# Designing a minibinder for a bS18 acetyltransferase

The target is [ribosomal protein bS18]-alanine N-acetyltransferase from Candidatus Schekmanbacteria, or possibly one domain of it.

Target sequence: MTYDDMDEVLDIEKTSFPSPWTRTMFIAELERKGISFNYIVRTKDAEVKTILGYIVFWYLGEEAQIANIATNPEYLKRGIGEKLMRFSLNKIRALGSKEVFLEVRMSNLPAQSLYKKLGFEVYGIRKKYYSETGEDAILMYKPLAGL

Starting binder: MVRVEKRGDDLYVETDVDAEPYNAPGRRLTLRGRLFSDGRLEVEAYDAETGELLDKEEAQLLPGVKISQILSVMFAFFFMPPH

This is the structural model for those sequences.
Amino acid sequence: MTYDDMDEVLDIEKTSFPSPWTRTMFIAELERKGISFNYIVRTKDAEVKTILGYIVFWYLGEEAQIANIATNPEYLKRGIGEKLMRFSLNKIRALGSKEVFLEVRMSNLPAQSLYKKLGFEVYGIRKKYYSETGEDAILMYKPLAGL
Amino acid sequence: MVRVEKRGDDLYVETDVDAEPYNAPGRRLTLRGRLFSDGRLEVEAYDAETGELLDKEEAQLLPGVKISQILSVMFAFFFMPPH
Repeated sequence: MTYDDMDEVLDIEKTSFPSPWTRTMFIAELERKGISFNYIVRTKDAEVKTILGYIVFWYLGEEAQIANIATNPEYLKRGIGEKLMRFSLNKIRALGSKEVFLEVRMSNLPAQSLYKKLGFEVYGIRKKYYSETGEDAILMYKPLAGL
Repeated sequence: MVRVEKRGDDLYVETDVDAEPYNAPGRRLTLRGRLFSDGRLEVEAYDAETGELLDKEEAQLLPGVKISQILSVMFAFFFMPPH
């Protein structure tokens, strides 16, 4: 992910989430060198390369945190979210982290199912995390043992 | 540095975070968590320099959580923007 990707990333972000991250928030992540890792997936085969999805994760030493993940709404149900997660989990393991954490909306059942498939487990609920909807977040984690 | 103390049936967790919070840029935070015996976690964020209470949040944790899980949710409250 680079500064030139921001317009496309923000368009996906605004259509994917009730409380989208701002340009300033994404720029701040690009500037957190050695902590924030920012990846995109693009189409291969067009003169205009379209962003299919993106991920932001934080490397925190023994732990890592998935901060943001989205799939382009026009390319849903193509396994892009799973590919982004598997790629990122491999990167996190290679960095030396032992556990990965994330939060997910209680209503986002497809994402919860994906994370459970990837070996994430629930460990709690964060009350009223999403202020605009009043919705709780499900807290999940994955150990990276034996990698 | 992480400080952990049991007071009665409750667990107290305190940590200073050397990162810029998304909702209080330019500040350093001290996070204080209180885990009750029923799994409620109350988290307070203080300005590490002035001692001012800036914010409070809460979670409900499952039984048998580890310190790393408590710290992760405390960190996420103030350093991971919701979306």

All structures here are computed, so every effect on binding is a prediction rather than a measurement.

## The binder's pairing strand

Problem: Do Glu58→Asp and Leu61→Ala, in the binder's fifth strand, reduce affinity relative to the starting baseline?

Solution: Yes, predicted affinity falls. In the baseline, Glu58 rests against target Lys127, while Leu61 grazes target Tyr123, Gly124 and Leu139. The variant has no reliable pose, so we cannot tell which shortened side chain matters.

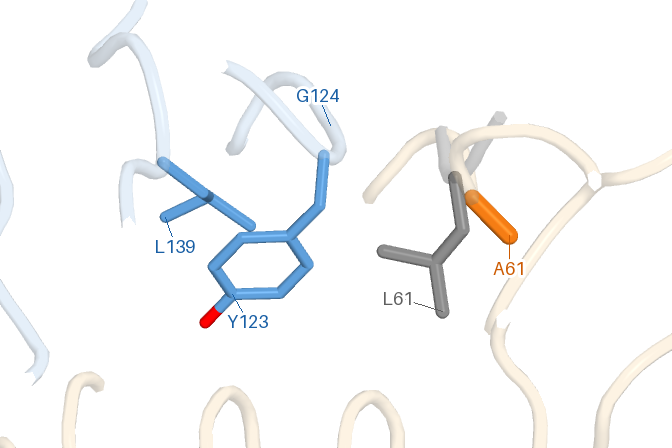
Leu61→Ala, overlaid on the baseline pose near target Tyr123, Gly124 and Leu139, with the old side chain gray, the new one orange and target residues blue. Throughout, dashed lines are the polar contacts of just the one model drawn; some don't hold up in repeat predictions, and the text doesn't count them.

Problem: Which way does binding move with Gln60→Asn and Leu62→Pro?

Solution: Sharply downward, in the prediction, with no dependable pose. These positions pair backbone to backbone with target Ile125 and Tyr123, respectively. Proline lacks an amide hydrogen and could break that pairing, though its effect is not isolated.

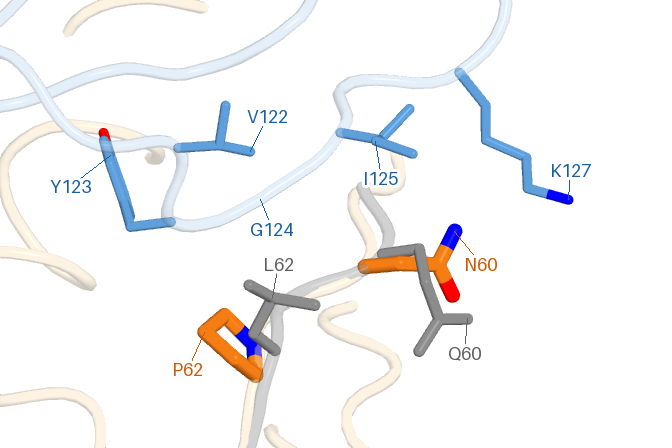
Gln60→Asn and Leu62→Pro beside target Tyr123 and Ile125.

## The helix and neighbouring strand

Problem: Do Gln60→Glu and the helix mutation Ala76→Ile help or hurt?

Solution: Neither: predicted binding is about the same, and the baseline stays. Glu60 keeps the backbone pairing and reaches target Lys127. Ile76 trades a backbone hydrogen bond to target Arg126 for contact with Glu103, while binder Ser72 loses its bond to target Gln65. Gains and losses may cancel.

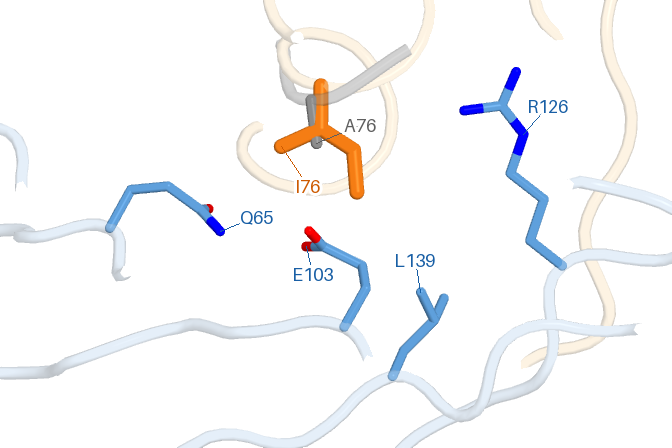
Ala76→Ile among target Gln65, Glu103 and Arg126.

Problem: How do Ala76→Arg and Phe77→Gln alter the interaction?

Solution: The modelled interaction is enhanced, and this becomes the baseline. Arg76 forms a salt bridge with target Glu103, lies along Leu102, and hydrogen-bonds to Gln65 and the Ile66 backbone. A long, positive side chain seems well suited to this polar, acidic site. Gln77 hydrogen-bonds to target Arg126, which the phenylalanine leaned on. Either mutation may contribute.

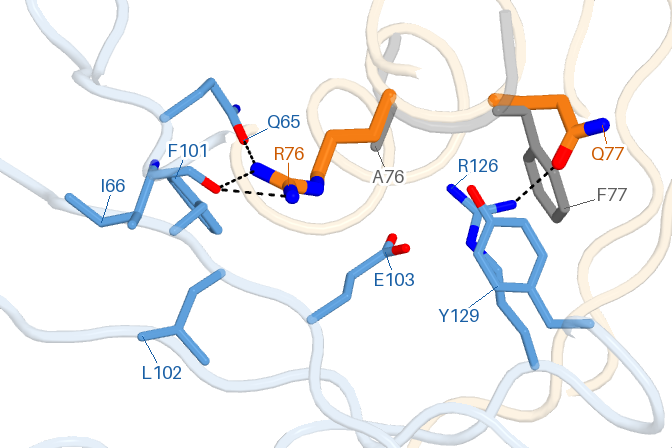
Ala76→Arg and Phe77→Gln with target Gln65, Glu103 and Arg126.

Problem: Does a variant with Glu57→Asp in the strand and Val73→Ala in the helix outperform the baseline?

Solution: Yes, it is predicted to, and both mutations carry forward. Position 57 has no stable contact before or after. Ala73 gives up valine's packing against target Tyr123 and Arg126 but keeps the backbone bond to Arg126. Binder Gln69 now reaches target Tyr141, and binder Ser72 bonds to target Tyr123, so the smaller residue may let the helix settle.

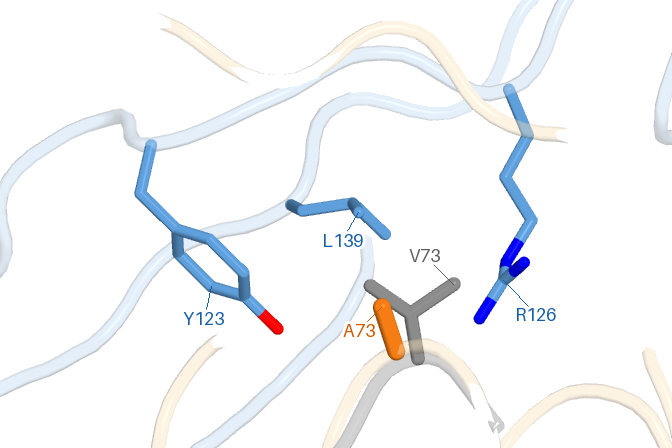
Val73→Ala facing target Tyr123, Arg126 and Leu139.

## The loops, tail and strand

Problem: True or false: Glu20→Leu with Glu58→Pro binds less tightly than the baseline.

Solution: True, much less tightly by prediction, and no convincing pose emerges. Loop residue Glu20 only brushed target Arg32, and Glu58 only brushed target Arg126. Such light contacts explain little, but proline may distort the binder's strand.

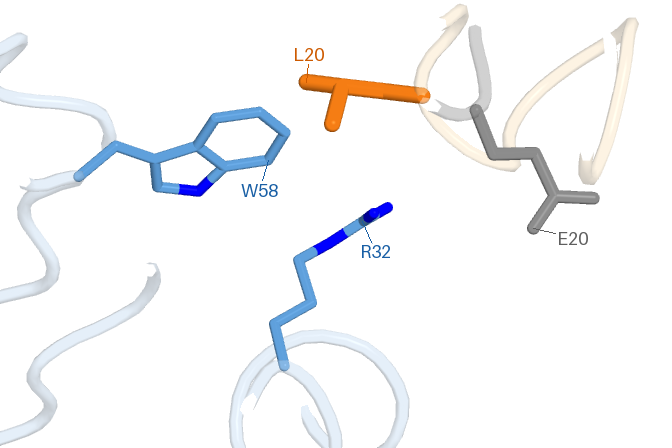
Glu20→Leu, overlaid on the baseline pose near target Arg32 and Trp58.

Problem: Do Met80→Tyr and Pro81→Trp, in the binder's tail, reduce affinity?

Solution: Yes, computed affinity drops. Tyr80 bonds to target Glu103 but loses methionine's contacts with Gln65 and Ala67. Trp81 keeps proline's contacts with target Trp21 and Met25 and adds Ser19. However, binder Phe75 leaves target Trp58, and binder Ser72 loses its bond to target Gln65. The larger rings may displace the helix.

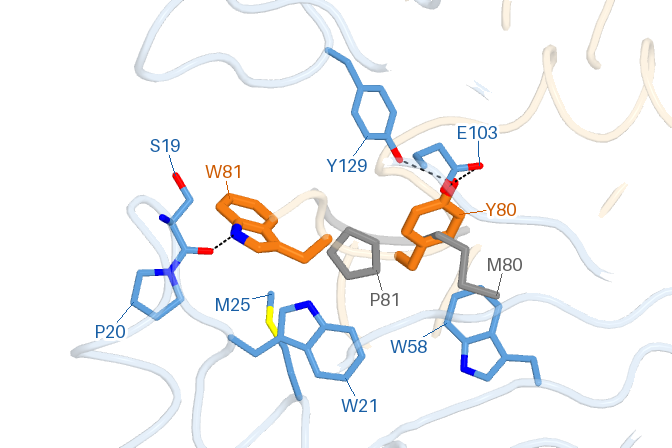
Met80→Tyr and Pro81→Trp with target Ser19, Trp21, Trp58 and Glu103.

Problem: In which direction do Glu20→Asp and Leu62→Lys shift binding?

Solution: Downward, according to the prediction. Asp20 loses a faint contact with target Arg32, while Lys62 preserves leucine's packing on target Val122 and Tyr123 and its backbone pairing. Farther away, binder Ser72 and Arg76 lose bonds to target Gln65 and Ile66, respectively. The local contacts do not explain why.

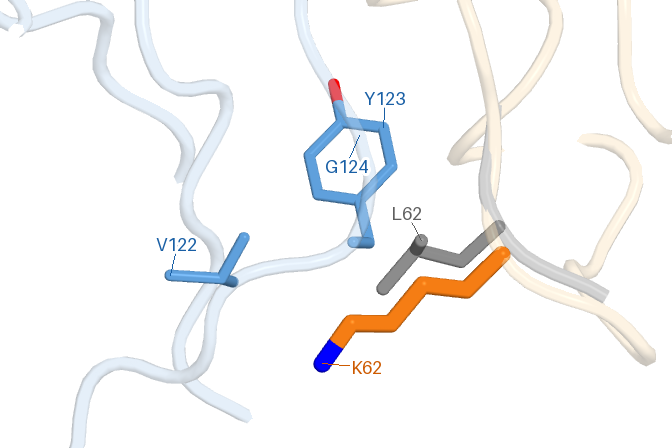
Leu62→Lys beside target Val122, Tyr123 and Gly124.

Problem: Do Ala59→Ser in the strand and Val65→Ile in the following loop help or hurt?

Solution: They hurt predicted binding badly. Position 59 still skims target Ile125 and Arg126, though no longer Leu139, and position 65 still skims target Tyr123. Yet binder Phe75 loses target Leu60 and Gln65, and binder Arg76 loses its bond to target Ile66. The mutations may disturb how the binder holds its helix.

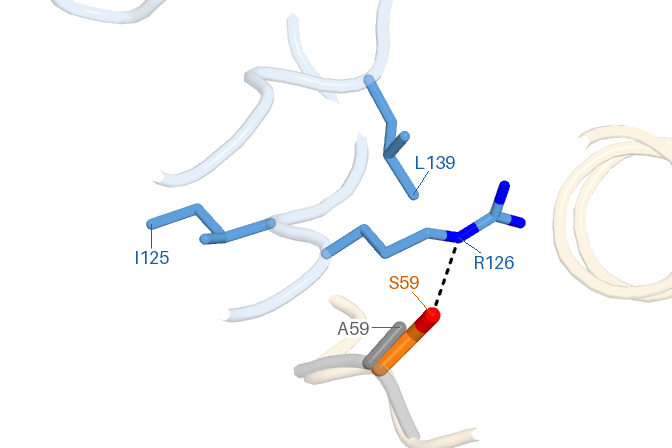
Ala59→Ser near target Ile125, Arg126 and Leu139.

Problem: What do Pro82→Arg and His83→Gln, at the tail's tip, do to the interaction?

Solution: They leave its predicted strength about the same and are not kept. Arg82 retains proline's contact with target Tyr129, loses Tyr130, and adds hydrogen bonds to Trp21 and the Tyr129 backbone. Gln83 still touches target Phe17 and Asn68 but drops histidine's other contacts. The tip appears adaptable.

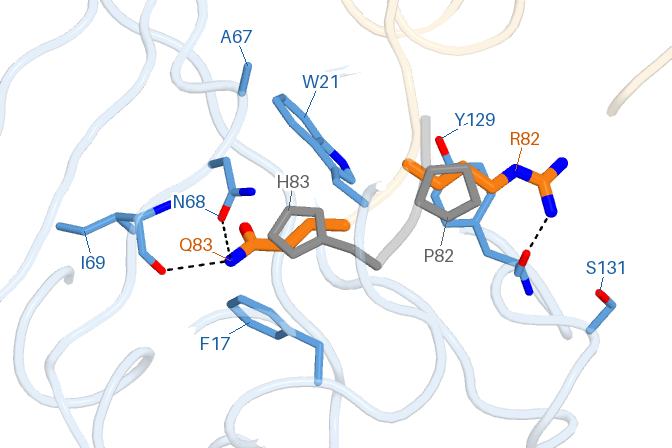
Pro82→Arg and His83→Gln with target Phe17, Trp21, Asn68 and Tyr129.

## The helix face and tail

Problem: Does the helix variant with Gln69→Arg and Phe75→Tyr outperform the baseline?

Solution: No, it is predicted to underperform by a wide margin. Arg69 keeps glutamine's contacts with target Phe101, Tyr123 and Tyr141 and adds a salt bridge to Glu99. Tyr75, however, abandons phenylalanine's seat on target Trp58, Leu60 and Gln65 and merely grazes Glu63. Its hydroxyl may fit poorly on that largely hydrophobic patch.

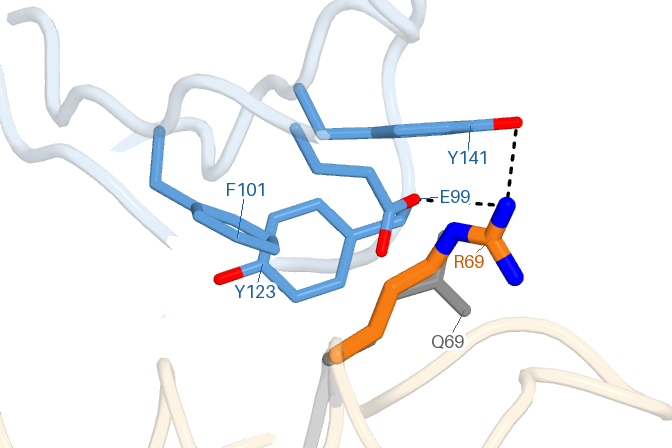
Gln69→Arg among target Glu99, Phe101, Tyr123 and Tyr141.

Problem: True or false: Ala73→Glu with Arg76→Gln weakens binding.

Solution: True, predicted binding is far weaker, with no trustworthy pose. Glutamine cannot reproduce arginine's salt bridge to target Glu103, and glutamate puts bulk and charge where alanine sat by target Arg126. Either could be responsible.

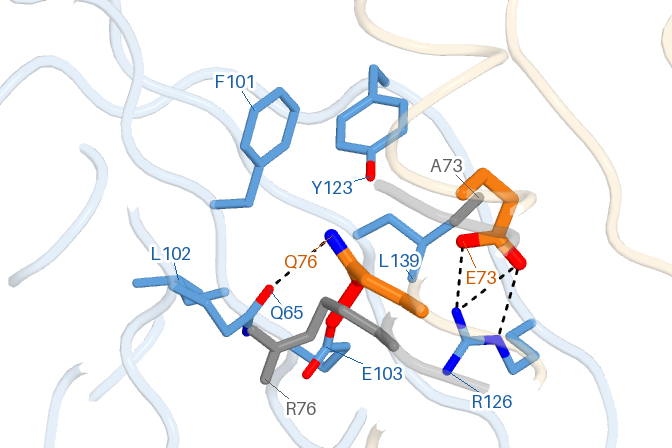
Ala73→Glu and Arg76→Gln near target Glu103, Tyr123 and Arg126.

Problem: Do Ala73→Val and Gln77→Phe, both returns to starting residues, reduce affinity?

Solution: Yes, predicted affinity falls steeply. Val73 keeps the backbone bond to target Arg126, and Phe77 presses against that arginine, which glutamine only brushed. Meanwhile, binder Phe75 loses target Trp58 and Leu60, and binder Ser72 loses its bond to target Tyr123. Extra bulk here may tilt the helix.

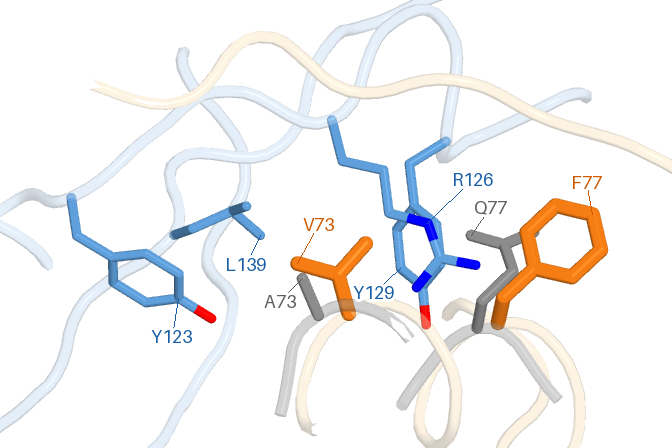
Ala73→Val and Gln77→Phe beside target Tyr123, Arg126 and Tyr129.

Problem: Which way does binding go with Phe75→Arg and Pro81→Ile?

Solution: Downward, as modelled. Arg75 swaps the Trp58 and Leu60 patch on the target for a salt bridge with Glu63. Ile81 still touches target Trp21 but loses the backbone bond to it and the contact with Met25. The new charge pair apparently cannot cover these losses.

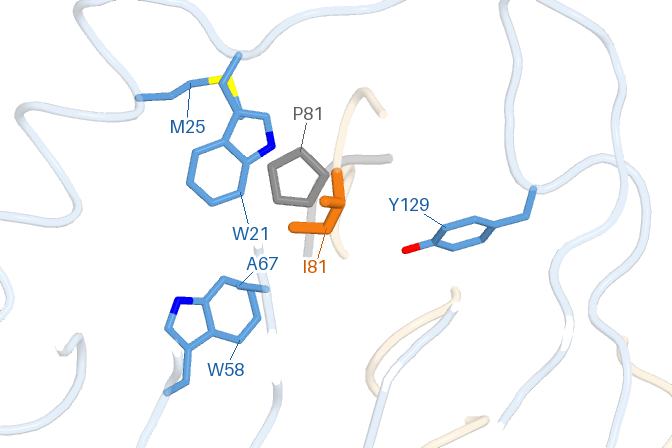
Pro81→Ile next to target Trp21 and Met25.

Problem: Do Gln60→Glu and Met80→Ile help or hurt?

Solution: They help predicted binding, giving a new baseline. Glu60 keeps its backbone pairing and now lies against target Ile125 and Lys127, whose positive charge should suit it. Ile80 holds on to target Gln65 and Ala67 while releasing Trp58, and binder Gln77 settles against target Tyr129. Glu60 appeared in an earlier neutral step with a different partner, so credit remains uncertain.

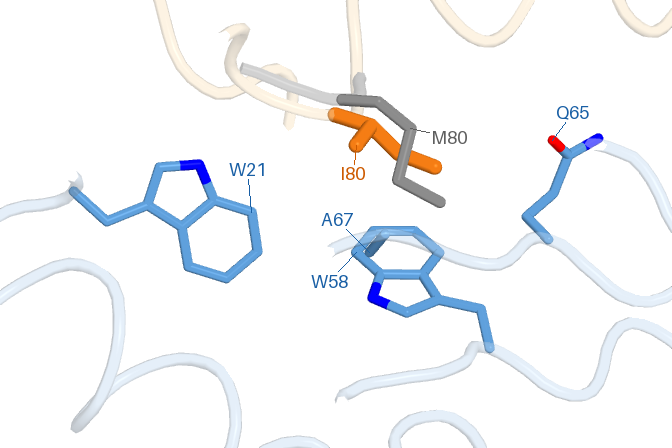
Met80→Ile among target Trp58, Gln65 and Ala67.

Problem: How do Asp57→Ser and Arg76→Val change the interaction?

Solution: The predicted interaction is diminished. In this baseline, Asp57 forms a salt bridge with target Arg126, which serine hardly reaches. Val76 contacts target Glu103, Arg126 and Tyr129 but cannot supply arginine's salt bridge or side-chain hydrogen bonds. Losing charge pairing at both sites is a plausible cause.

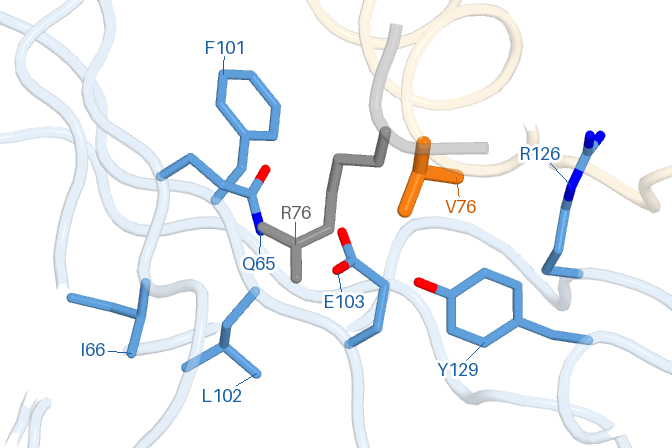
Arg76→Val with target Gln65, Glu103, Arg126 and Tyr129.

Problem: Does Glu20→Asn with Phe75→Arg outperform the baseline?

Solution: No, it underperforms in the prediction. Asn20 loses the slight contact with target Arg32. Arg75 again leaves target Trp58 and Leu60 for Glu63, and binder Arg76 again loses target Ile66 and Leu102. The repeat with a different partner points toward position 75.

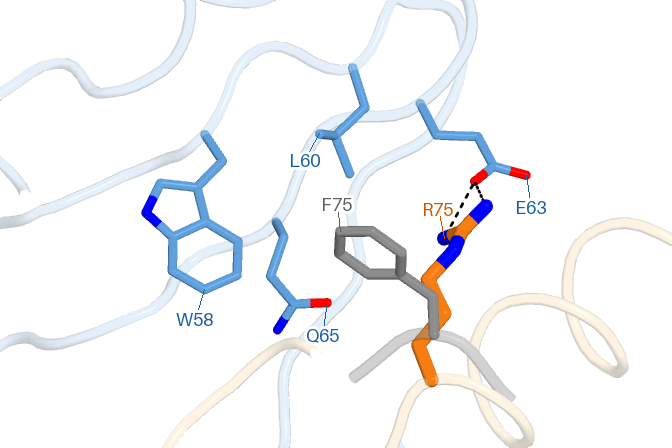
Phe75→Arg near target Trp58, Leu60 and Glu63.

Problem: True or false: Ser72→Gly with His83→Gln binds less tightly than the baseline.

Solution: True, as computed. Gly72 bonds to target Gln65 through its backbone but loses serine's contact with Phe101. Gln83 keeps target Phe17 and Arg105, bonds to Asn68 and leaves Trp21. Since Gln83 appeared in a neutral step, suspicion falls on glycine, which tends to destabilize helices.

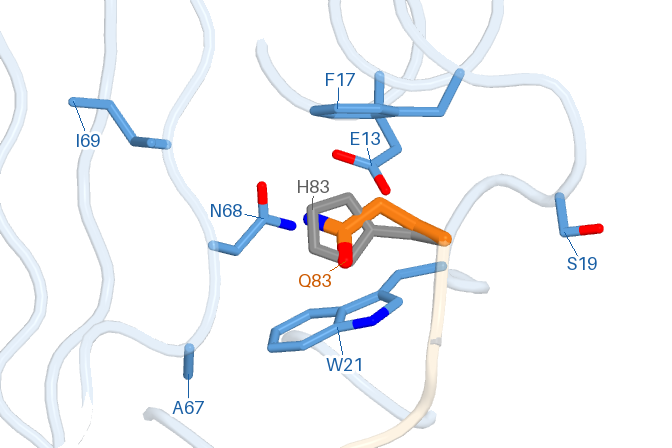
His83→Gln with target Phe17, Trp21 and Asn68.

Problem: Do Gln69→His and His83→Gln reduce affinity?

Solution: No, predicted affinity stays about level, and the baseline stands. His69 keeps the contacts with target Phe101, Tyr123 and Tyr141 and adds a hydrogen bond to Glu99. Gln83 again gives up target Trp21 and bonds to Asn68. Both positions seem to tolerate these polar replacements.

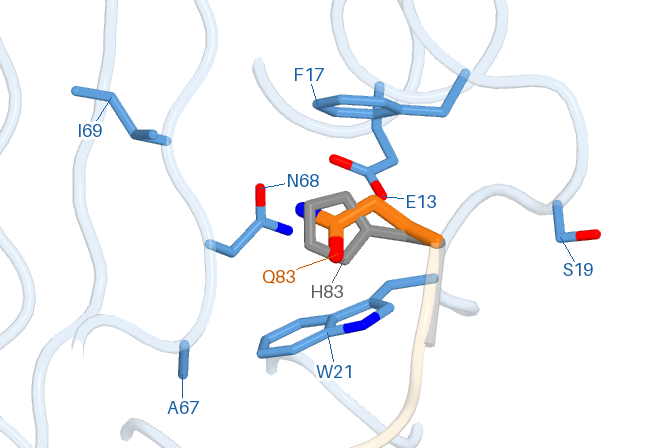
His83→Gln among target Phe17, Trp21 and Asn68.

## The whole interface

The best design carries Glu57→Asp, Gln60→Glu, Val73→Ala, Ala76→Arg, Phe77→Gln and Met80→Ile. It is predicted to bind far better than the start, with a confidently modelled interface.

Final binder: MVRVEKRGDDLYVETDVDAEPYNAPGRRLTLRGRLFSDGRLEVEAYDAETGELLDKDEAELLPGVKISQILSAMFRQFFIPPH

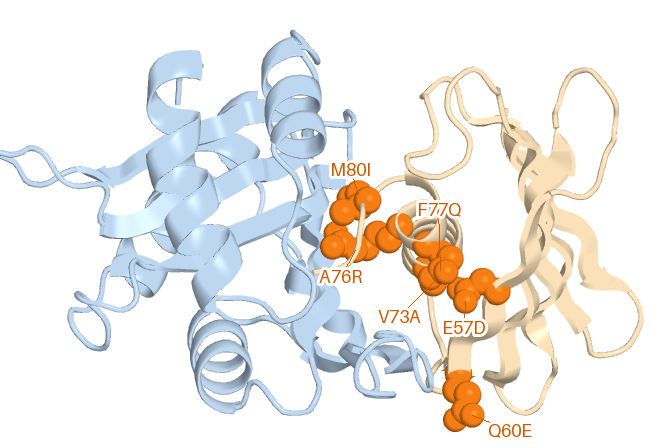
The final complex, with the target pale blue, the binder pale orange and side chains that differ from the start as orange spheres.

What does this target want? Mutations came in pairs, so preferences at single positions are inferences.

Along the strand, the predictions favor intact backbone pairing from binder positions 60 and 62 to target Ile125 and Tyr123, with acidic residues at 57 and 60 facing target Arg126 and Lys127.

On the helix, they favor Arg76 for target Glu103 and Gln65, and hydrophobic Phe75 for target Trp58 and Leu60. Small Ala73 and polar Gln77 suit the region around target Arg126. Binder Ser72 bonds to target Gln65, glutamine or histidine at 69 covers the target's aromatic cluster, and binder Lys66 and Ser68, never varied, engage target Glu99.

In the tail, they favor compact Ile80 against target Ala67 and Pro81 against target Trp21 and Met25, with more freedom at 82 and 83.

The predictions argue against proline in or beside the pairing strand, glycine at 72, added bulk at 73 and 77, tyrosine or arginine at 75, and large rings at 80 and 81. Even mild changes at 59 and 65 deserve caution, and a new contact seems a poor bargain when it unseats the helix.